Engineer: The target is a universal stress protein from an Anaerolineae bacterium: MRKMLVAVDGSEYSLAAVKAAAKLAAERGIEKVTLLNVIPTTPTPVGPMPTAAAPEDVAAWEVFDQPQAILKQAGVEPLLLLREGDPANEIVEAAKEGGFDLIVVGHRGLSPIKAFLLGSVSNRVVTHAPCSVLVVRPENATHE

The starting binder is a nanobody, numbered sequentially along its chain: EVQLVESGGGLVQAGGSLRLSCVASGIITDDNSMAWYRQPPGNERDWVATILENIISYADSVKGRFTVSRDNAKNTLYLQMNSLEPEDTATYYCWDEQSKIWGQGTLVTVSS

Structure prediction before any mutation:
């Protein structure tokens, strides 16, 4: 395992995925991890406003601020990739194009969903990925 | 310090082609994300494409018509624009993610 792609969308679930990737990369001596954000072409019809729907200028890159800090704190160099399209399709295509052998995603994204169900993006990534997929749940559930 | 200089803009008829260049004064590497943006007259700056290593990502509005390439030996990023439409009229900017530096832009005008 040498090349990780971590999908981020500004949610706490994607940050959990980044933390898991940072730990695994540090344990495996992997020096660089690629962070991917996909600007969706279809707005979310229900739920909180997606962070990735910010203006088209460089502000769209701010989604990477916390993920970058997490990786750097673990001694891992972040590489940043921005795409536009359907998130699941773009994650799968980026993994093919970049020759990634692991995709790391949160079990949910920004869209509302029951806490125990796999989000639609994560489910489609698992179904269509060209490589292994690690689906991450936060270590402690938000419902105490 | 990185400086970026775009060139290759001009006036072209609809259906035509142009190739833009973005020359960096500092060393760029495959680990550095670079992007093309464009600003149509009187509008906000829009993302066009990003390149990281060999991974190139395009806005839906340009997919299939525009191609990005990079020549690291020349510190140059290219944008090949084919099948140009009047809606592609804009000032095109190169942007370097690591340094947060913009180029000065190059104007592309597509006549109908």
């Amino acid at each position: 395992m040498r090349k990780m792609l971590v999908a981020v969308d500004g949610s706490e679930y994607s940050l959990a995925a980044v933390k898991a990737a940072a730990k695994l990369a540090a344990e495996r001596g992997i020096e660089k991890v690629t962070l991917l954000n996909v600007i969706p072409t279809t707005p979310t019809p229900v739920g909180p406003m997606p962070t990735a729907a910010a203006p088209e200028d460089v502000a769209a890159w701010e989604v990477f601020d916390q993920p970058q800090a997490i990786l750097k704190q673990a001694g891992v160099e972040p590489l940043l990739l921005l795409r536009e399209g359907d998130p699941a399709n773009e994650i799968v295509e980026a993994a093919k194009e970049g020759g990634f052998d692991l995709i790391v995603v949160g079990h949910r994204g920004l869209s509302p969903i029951k806490a125990f169900l796999l989000g639609s993006v994560s489910n489609r990534v698992v179904t269509h990925a060209p490589c292994s997929v690690l689906v991450v749940r936060p270590e402690n559930a938000t419902h105490e | 310090e990185v400086q970026l200089v775009e060139s290759g803009g001009g006036l072209v008829q609809a259906g035509g082609s142009l190739r833009l260049s973005c020359v960096a004064s500092g060393i760029i590497t495959d680990d550095n994300s670079m992007a093309w943006y464009r600003q149509p007259p009187g509008n906000e700056r829009d993302w066009v494409a990003t390149i990281l290593e060999n991974i190139i990502s395009y806005a839906d509005s340009v997919k299939g018509r525009f191609t990005v390439s990079r020549d690291n030996a020349k510190n140059t990023l290219y944008l090949q624009m084919n099948s140009l439409e009047p809606e592609d009229t804009a000032t095109y900017y190169c942007w370097d993610e690591q340094s947060k530096i913009w180029g000065q832009g190059t104007l592309v005008t597509v006549s109908s």

Where do they meet?

Analyst: The binder's CDR2 lies against the target's L79 to E84 strand and reaches helical E97 and G98. CDR3 and nearby framework residues cover the target's V58 and W61, with salt bridges around the edge. Every structure and outcome here is a computer prediction, not a measurement.

Engineer: Is the L52A variant expected to bind less well than the starting design?

Analyst: Yes, far weaker binding is predicted. The binder's L52, in CDR2, rests against the target's L79 and L81. Alanine yields no reliable placement, plausibly because a methyl covers too little of that greasy patch.

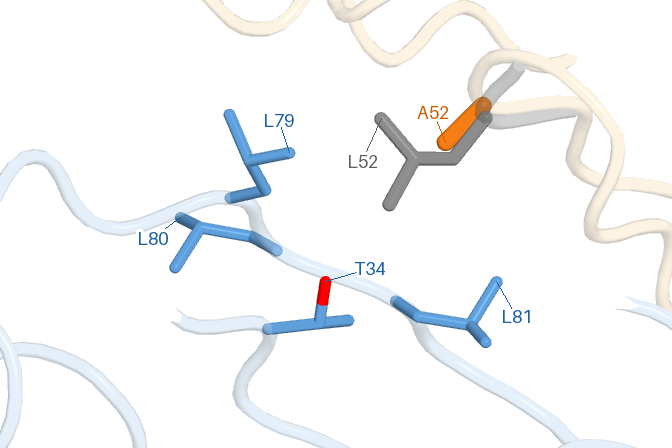
L52A laid onto the earlier pose, with the old side chain gray, the new one orange, and target residues T34, L79, L80 and L81 blue. These views use one predicted model apiece and draw its polar contacts as dashes; some don't hold up in repeat predictions, and the text doesn't count them.

Engineer: Is S57A predicted to be a stronger or weaker binder than the incumbent?

Analyst: Much weaker, by prediction. This CDR2 serine touches and hydrogen-bonds to the target's R83. Alanine lacks the hydroxyl, but with no trustworthy complex to inspect, the cause stays open.

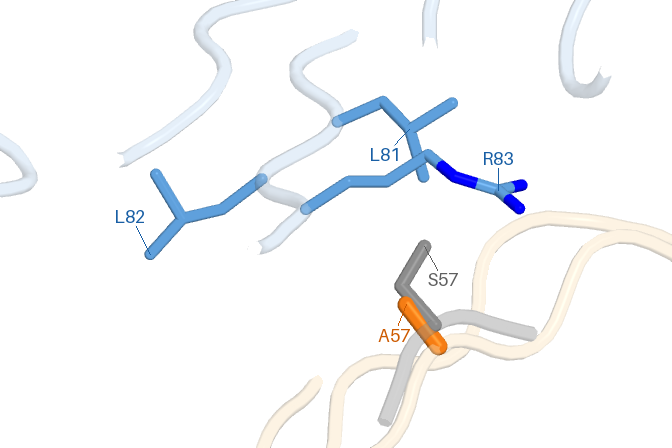
S57A beside the target's L81, L82 and R83.

Engineer: Real talk, is L52F bad news for binding?

Analyst: Yes, predicted binding suffers badly. Leucine's fit against the target's L79 and L81 gives way to an uncertain pose. Phenylalanine is hydrophobic too, so shape probably matters.

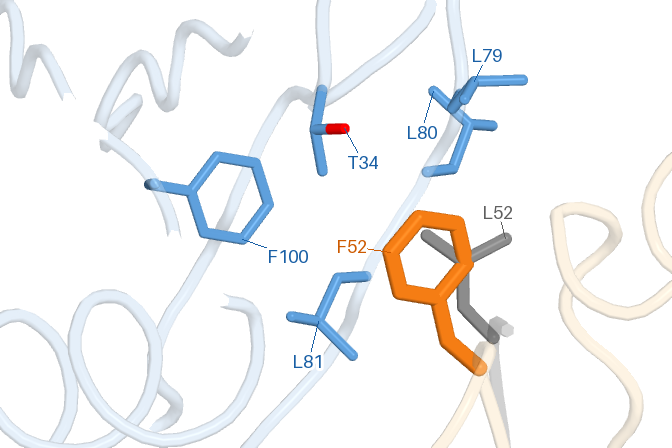
L52F with the target's T34, L79, L80, L81 and F100.

Engineer: Rate S57D as a modification to predicted binding.

Analyst: Harmful, most likely. Aspartate still touches the target's R83 but trades that hydrogen bond for one to the E84 backbone. It also sits near the target's E90, where like charges may repel.

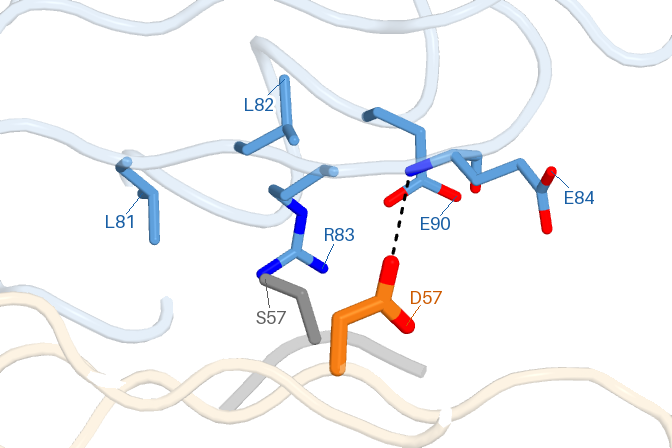
S57D with the target's L81 to E84 and E90.

Engineer: Is binding impaired by I55M?

Analyst: Not at all; it's predicted to be enhanced. Both CDR2 side chains nestle against the target's L81, E97, G98 and F100, though flexible methionine may fit more comfortably. The binder's Y37 gains contact with target V58, and its S57 switches its hydrogen bond from target R83 to the E84 backbone. The incumbent now carries M55.

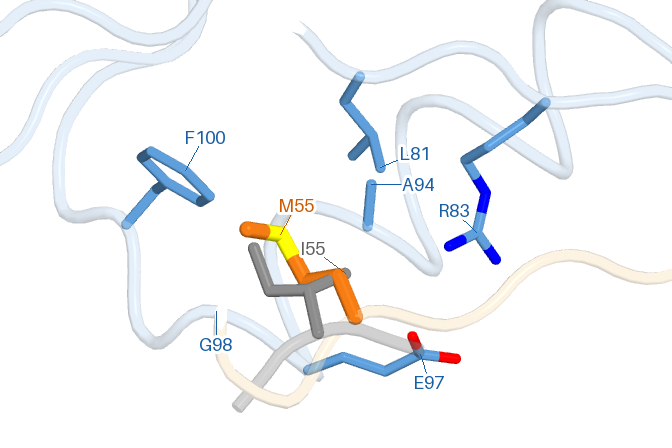
I55M among the target's L81, R83, A94, E97, G98 and F100.

Engineer: State whether I56L is favourable or unfavourable for binding.

Analyst: Neither; it looks neutral in the prediction. In CDR2, isoleucine only grazes the target's R83 and E97, while leucine makes a backbone hydrogen bond to R83. Other contacts come and go, perhaps cancelling out. The incumbent keeps I56.

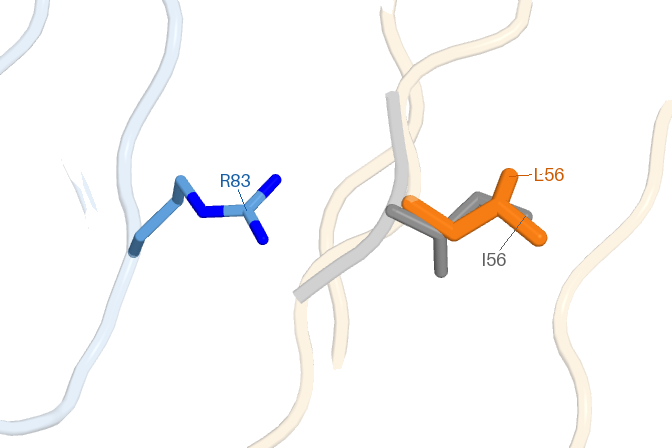
I56L next to the target's R83.

Engineer: Is the S57E variant predicted to bind less well than the incumbent?

Analyst: Yes, far weaker binding is expected. Serine touches the target's R83 and bonds to the E84 backbone, whereas glutamate gives no dependable pose. Extra bulk and charge near the target's acidic E84 and E90 could both hurt.

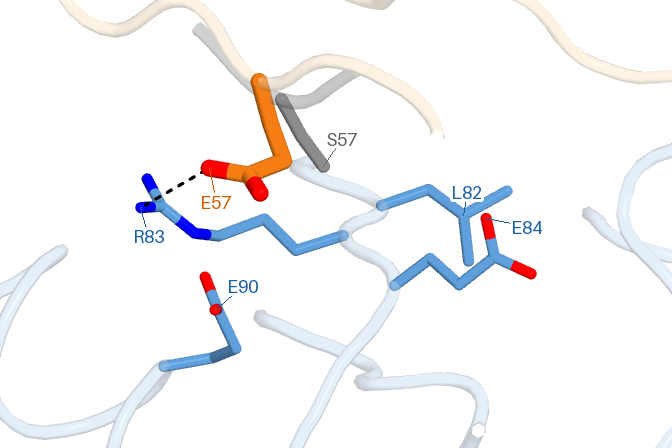
S57E with the target's L82, R83, E84 and E90.

Engineer: Is I56T together with E97Q expected to make a stronger or weaker binder?

Analyst: Stronger, as modelled. The binder's T56 gains a backbone hydrogen bond to target R83, while its S57 loses the bond to target E84. In CDR3, Q97 keeps glutamate's contacts with the target's W61 and L80, where an uncharged group may sit more easily. Neither mutation can be credited alone, and both join the incumbent.

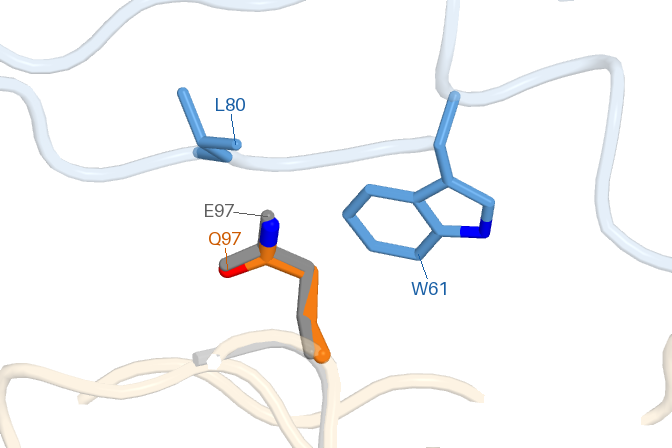
E97Q against the target's W61 and L80.

Engineer: Real talk, is S57V bad news?

Analyst: Yes, computed binding drops steeply. Serine lies against the target's R83, and valine leaves the placement unresolved. The incumbent's serine makes no hydrogen bond to the target, so crowding is the likelier explanation.

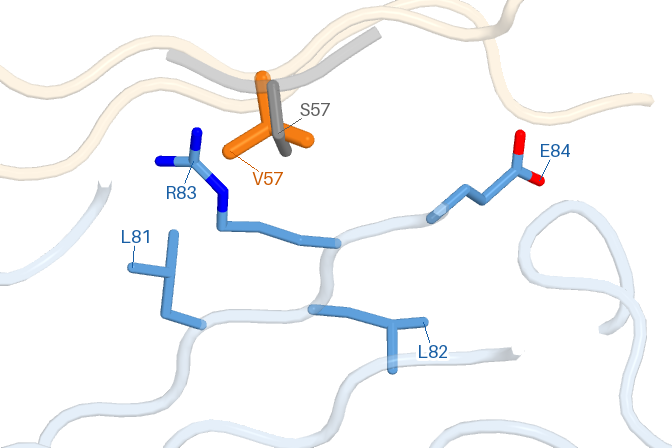
S57V alongside the target's L81 to E84.

Engineer: Rate L52Y for predicted binding.

Analyst: Very harmful, most likely. No credible pose replaces leucine's contact with the target's L79 and L81. As with phenylalanine, a rigid ring seems a poor fit.

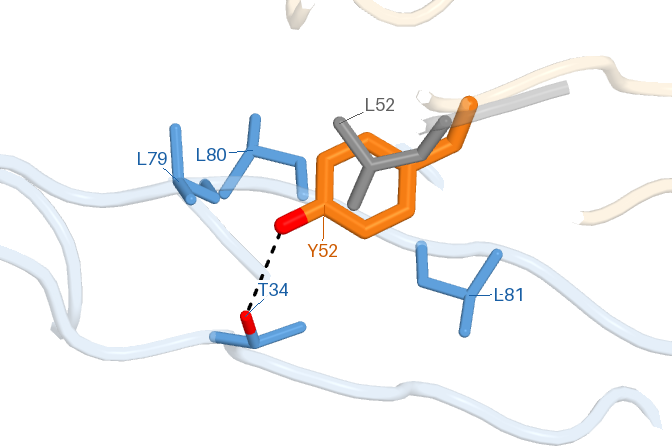
L52Y with the target's T34, L79, L80 and L81.

Engineer: Is binding impaired by S33L?

Analyst: Yes, severely, the prediction says. This CDR1 serine tucks against the target's W61 and hydrogen-bonds to the L80 backbone. Leucine, larger and lacking a hydroxyl, gives no convincing complex; either difference could be responsible.

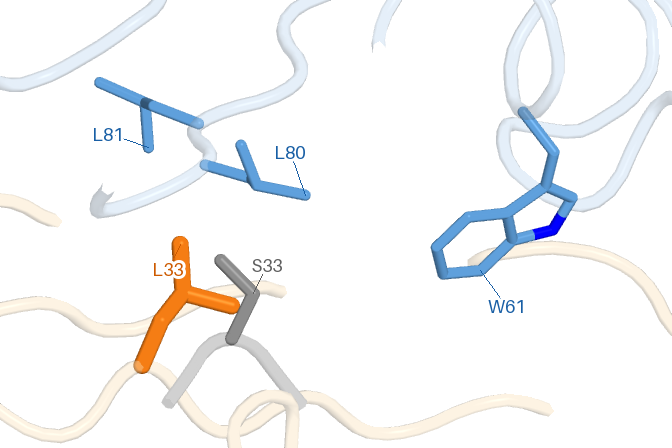
S33L near the target's W61, L80 and L81.

Engineer: State whether L52S is favourable or unfavourable.

Analyst: Strongly unfavourable, as computed. Serine bonds to the target's L80 backbone but gives up the hydrophobic contact with L79 and L81. The binder shifts: its E53 swaps salt-bridge partners from target K3 to K32, and its N54 and M55 lose hold of target E97. One polar bond apparently cannot replace leucine's fit.

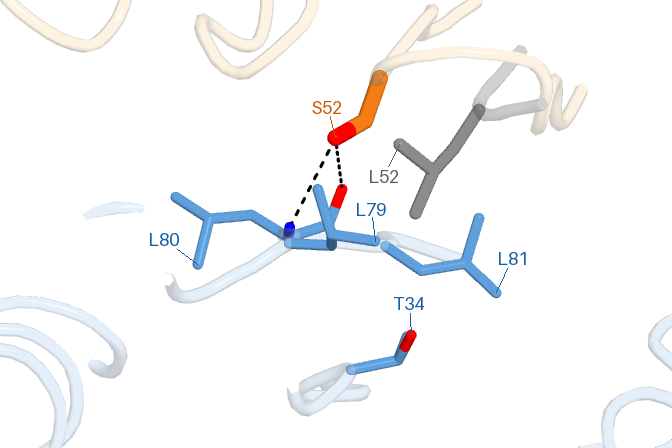
L52S with the target's T34, L79, L80 and L81.

Engineer: Is the W95M variant expected to bind less well than the incumbent?

Analyst: Yes, weaker binding is predicted. The CDR3 tryptophan spans the target's V58 and W61, while methionine reaches only W61. The binder's S33 and T50 also lose touch with W61, suggesting that the broad ring organizes this patch.

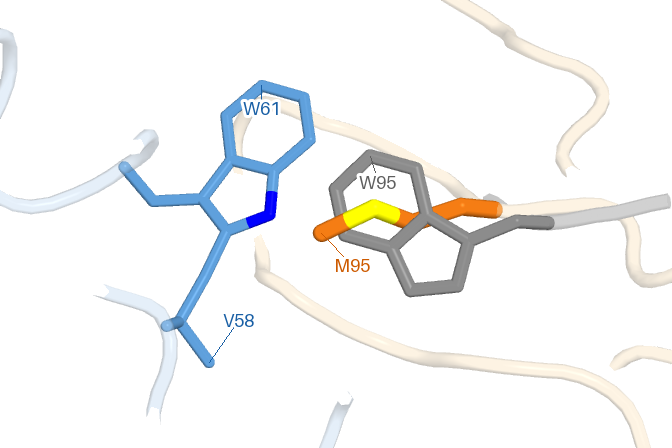
W95M facing the target's V58 and W61.

Engineer: Is S57G modelled as a stronger or weaker binder?

Analyst: Stronger, by prediction. Serine presses on the target's R83, whereas glycine hardly brushes L82 and R83. Yet the binder's W47 gains contact with target I39 and L82, and its L52 with target L80. Removing the side chain may let the surfaces settle closer, consistent with alanine, valine and both acids faring worse. The incumbent takes G57.

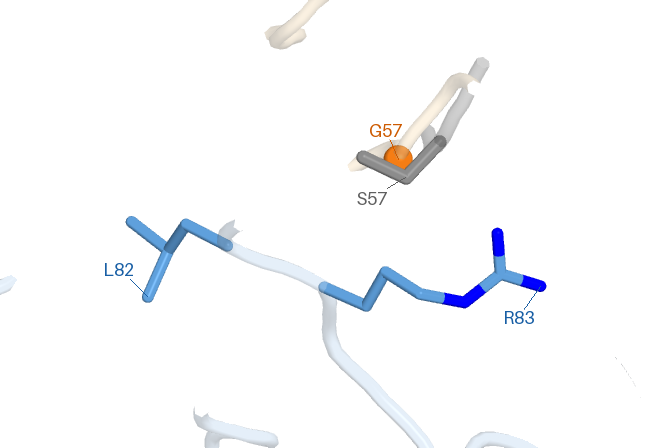
S57G beside the target's L82 and R83.

Engineer: Real talk, is S33W plus T56V bad news?

Analyst: Yes, modelled binding suffers greatly. The incumbent's S33 meets the target's W61 and L80, and its T56 backbone bonds to target R83; the variant has no settled pose. Bulk at 33 is suspect, given S33L, but the two mutations aren't separated.

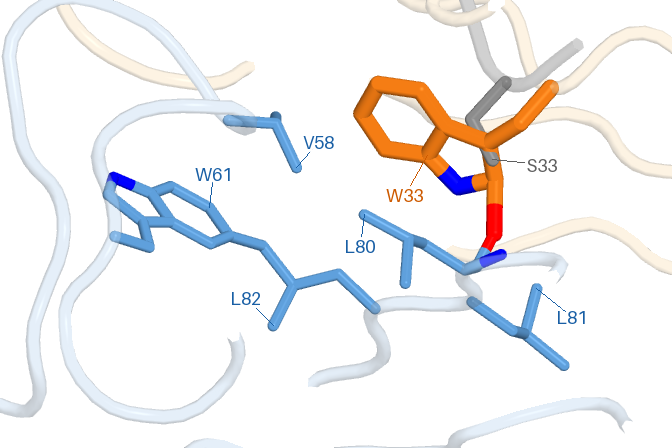
S33W with the target's V58, W61, L80, L81 and L82.

Engineer: Rate T50N combined with M55I.

Analyst: Very harmful, most likely. In CDR2, N50 keeps threonine's contact with target W61 and adds L82, while I55 has methionine's partners. The binder's D31, S33 and L52 lose contact with target L79, W61 and L80, respectively. Undoing I55M may contribute, but the contacts don't apportion the blame.

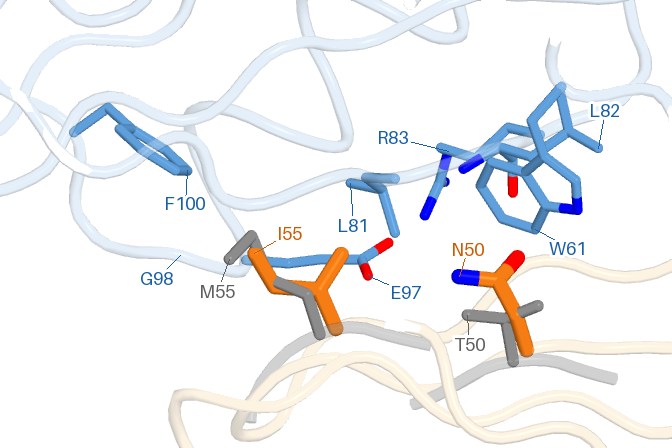
T50N and M55I with the target's W61, L81 to R83, E97, G98 and F100.

Engineer: Is binding impaired by D31T with E53D?

Analyst: No, it's predicted to be preserved. In CDR1, T31 still touches the target's K32 and L79 but loses aspartate's salt bridge to K32. In CDR2, the shorter D53 scarcely reaches target K3, losing that bridge too. These edge charges appear dispensable, and the incumbent stands.

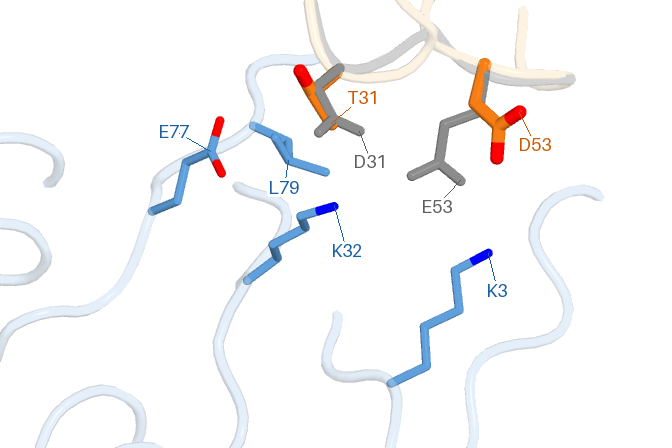
D31T and E53D with the target's K3, K32, E77 and L79.

Engineer: Which design is best overall?

Analyst: The one carrying I55M, I56T, S57G and E97Q. It has a confidently modelled interface and is predicted to bind far better than the start: EVQLVESGGGLVQAGGSLRLSCVASGIITDDNSMAWYRQPPGNERDWVATILENMTGYADSVKGRFTVSRDNAKNTLYLQMNSLEPEDTATYYCWDQQSKIWGQGTLVTVSS

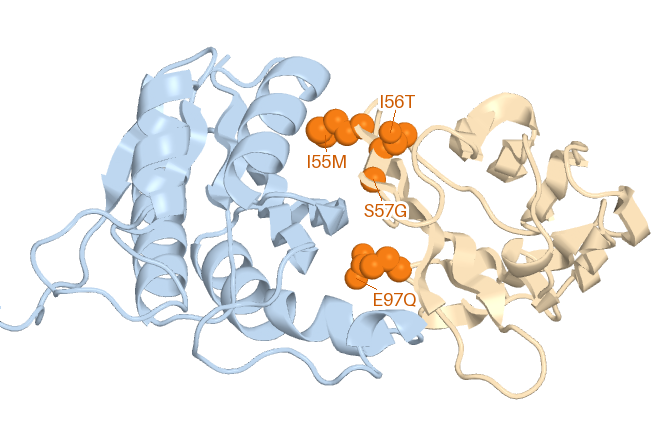
The final complex, target pale blue and binder pale orange, with side chains that differ from the start as orange spheres.

Engineer: So what does this target want from a binder?

Analyst: The predictions favor a close fit along its L79 to E84 strand and around W61. On the binder, that means leucine at 52 for the target's paired leucines, methionine at 55 for the patch by F100, and tryptophan at 95 across V58 and W61. They favor a small serine at 33, and glycine at 57, which may let framework W47 lie closer. T56 and Q97 are supported as a pair.

They disfavor shrinking 52 or making it aromatic, adding bulk at 33, placing alanine, valine or an acid at 57, and pairing N50 with I55. The salt bridges to the target's K3 and K32 seem to matter much less than the shape of the hydrophobic core.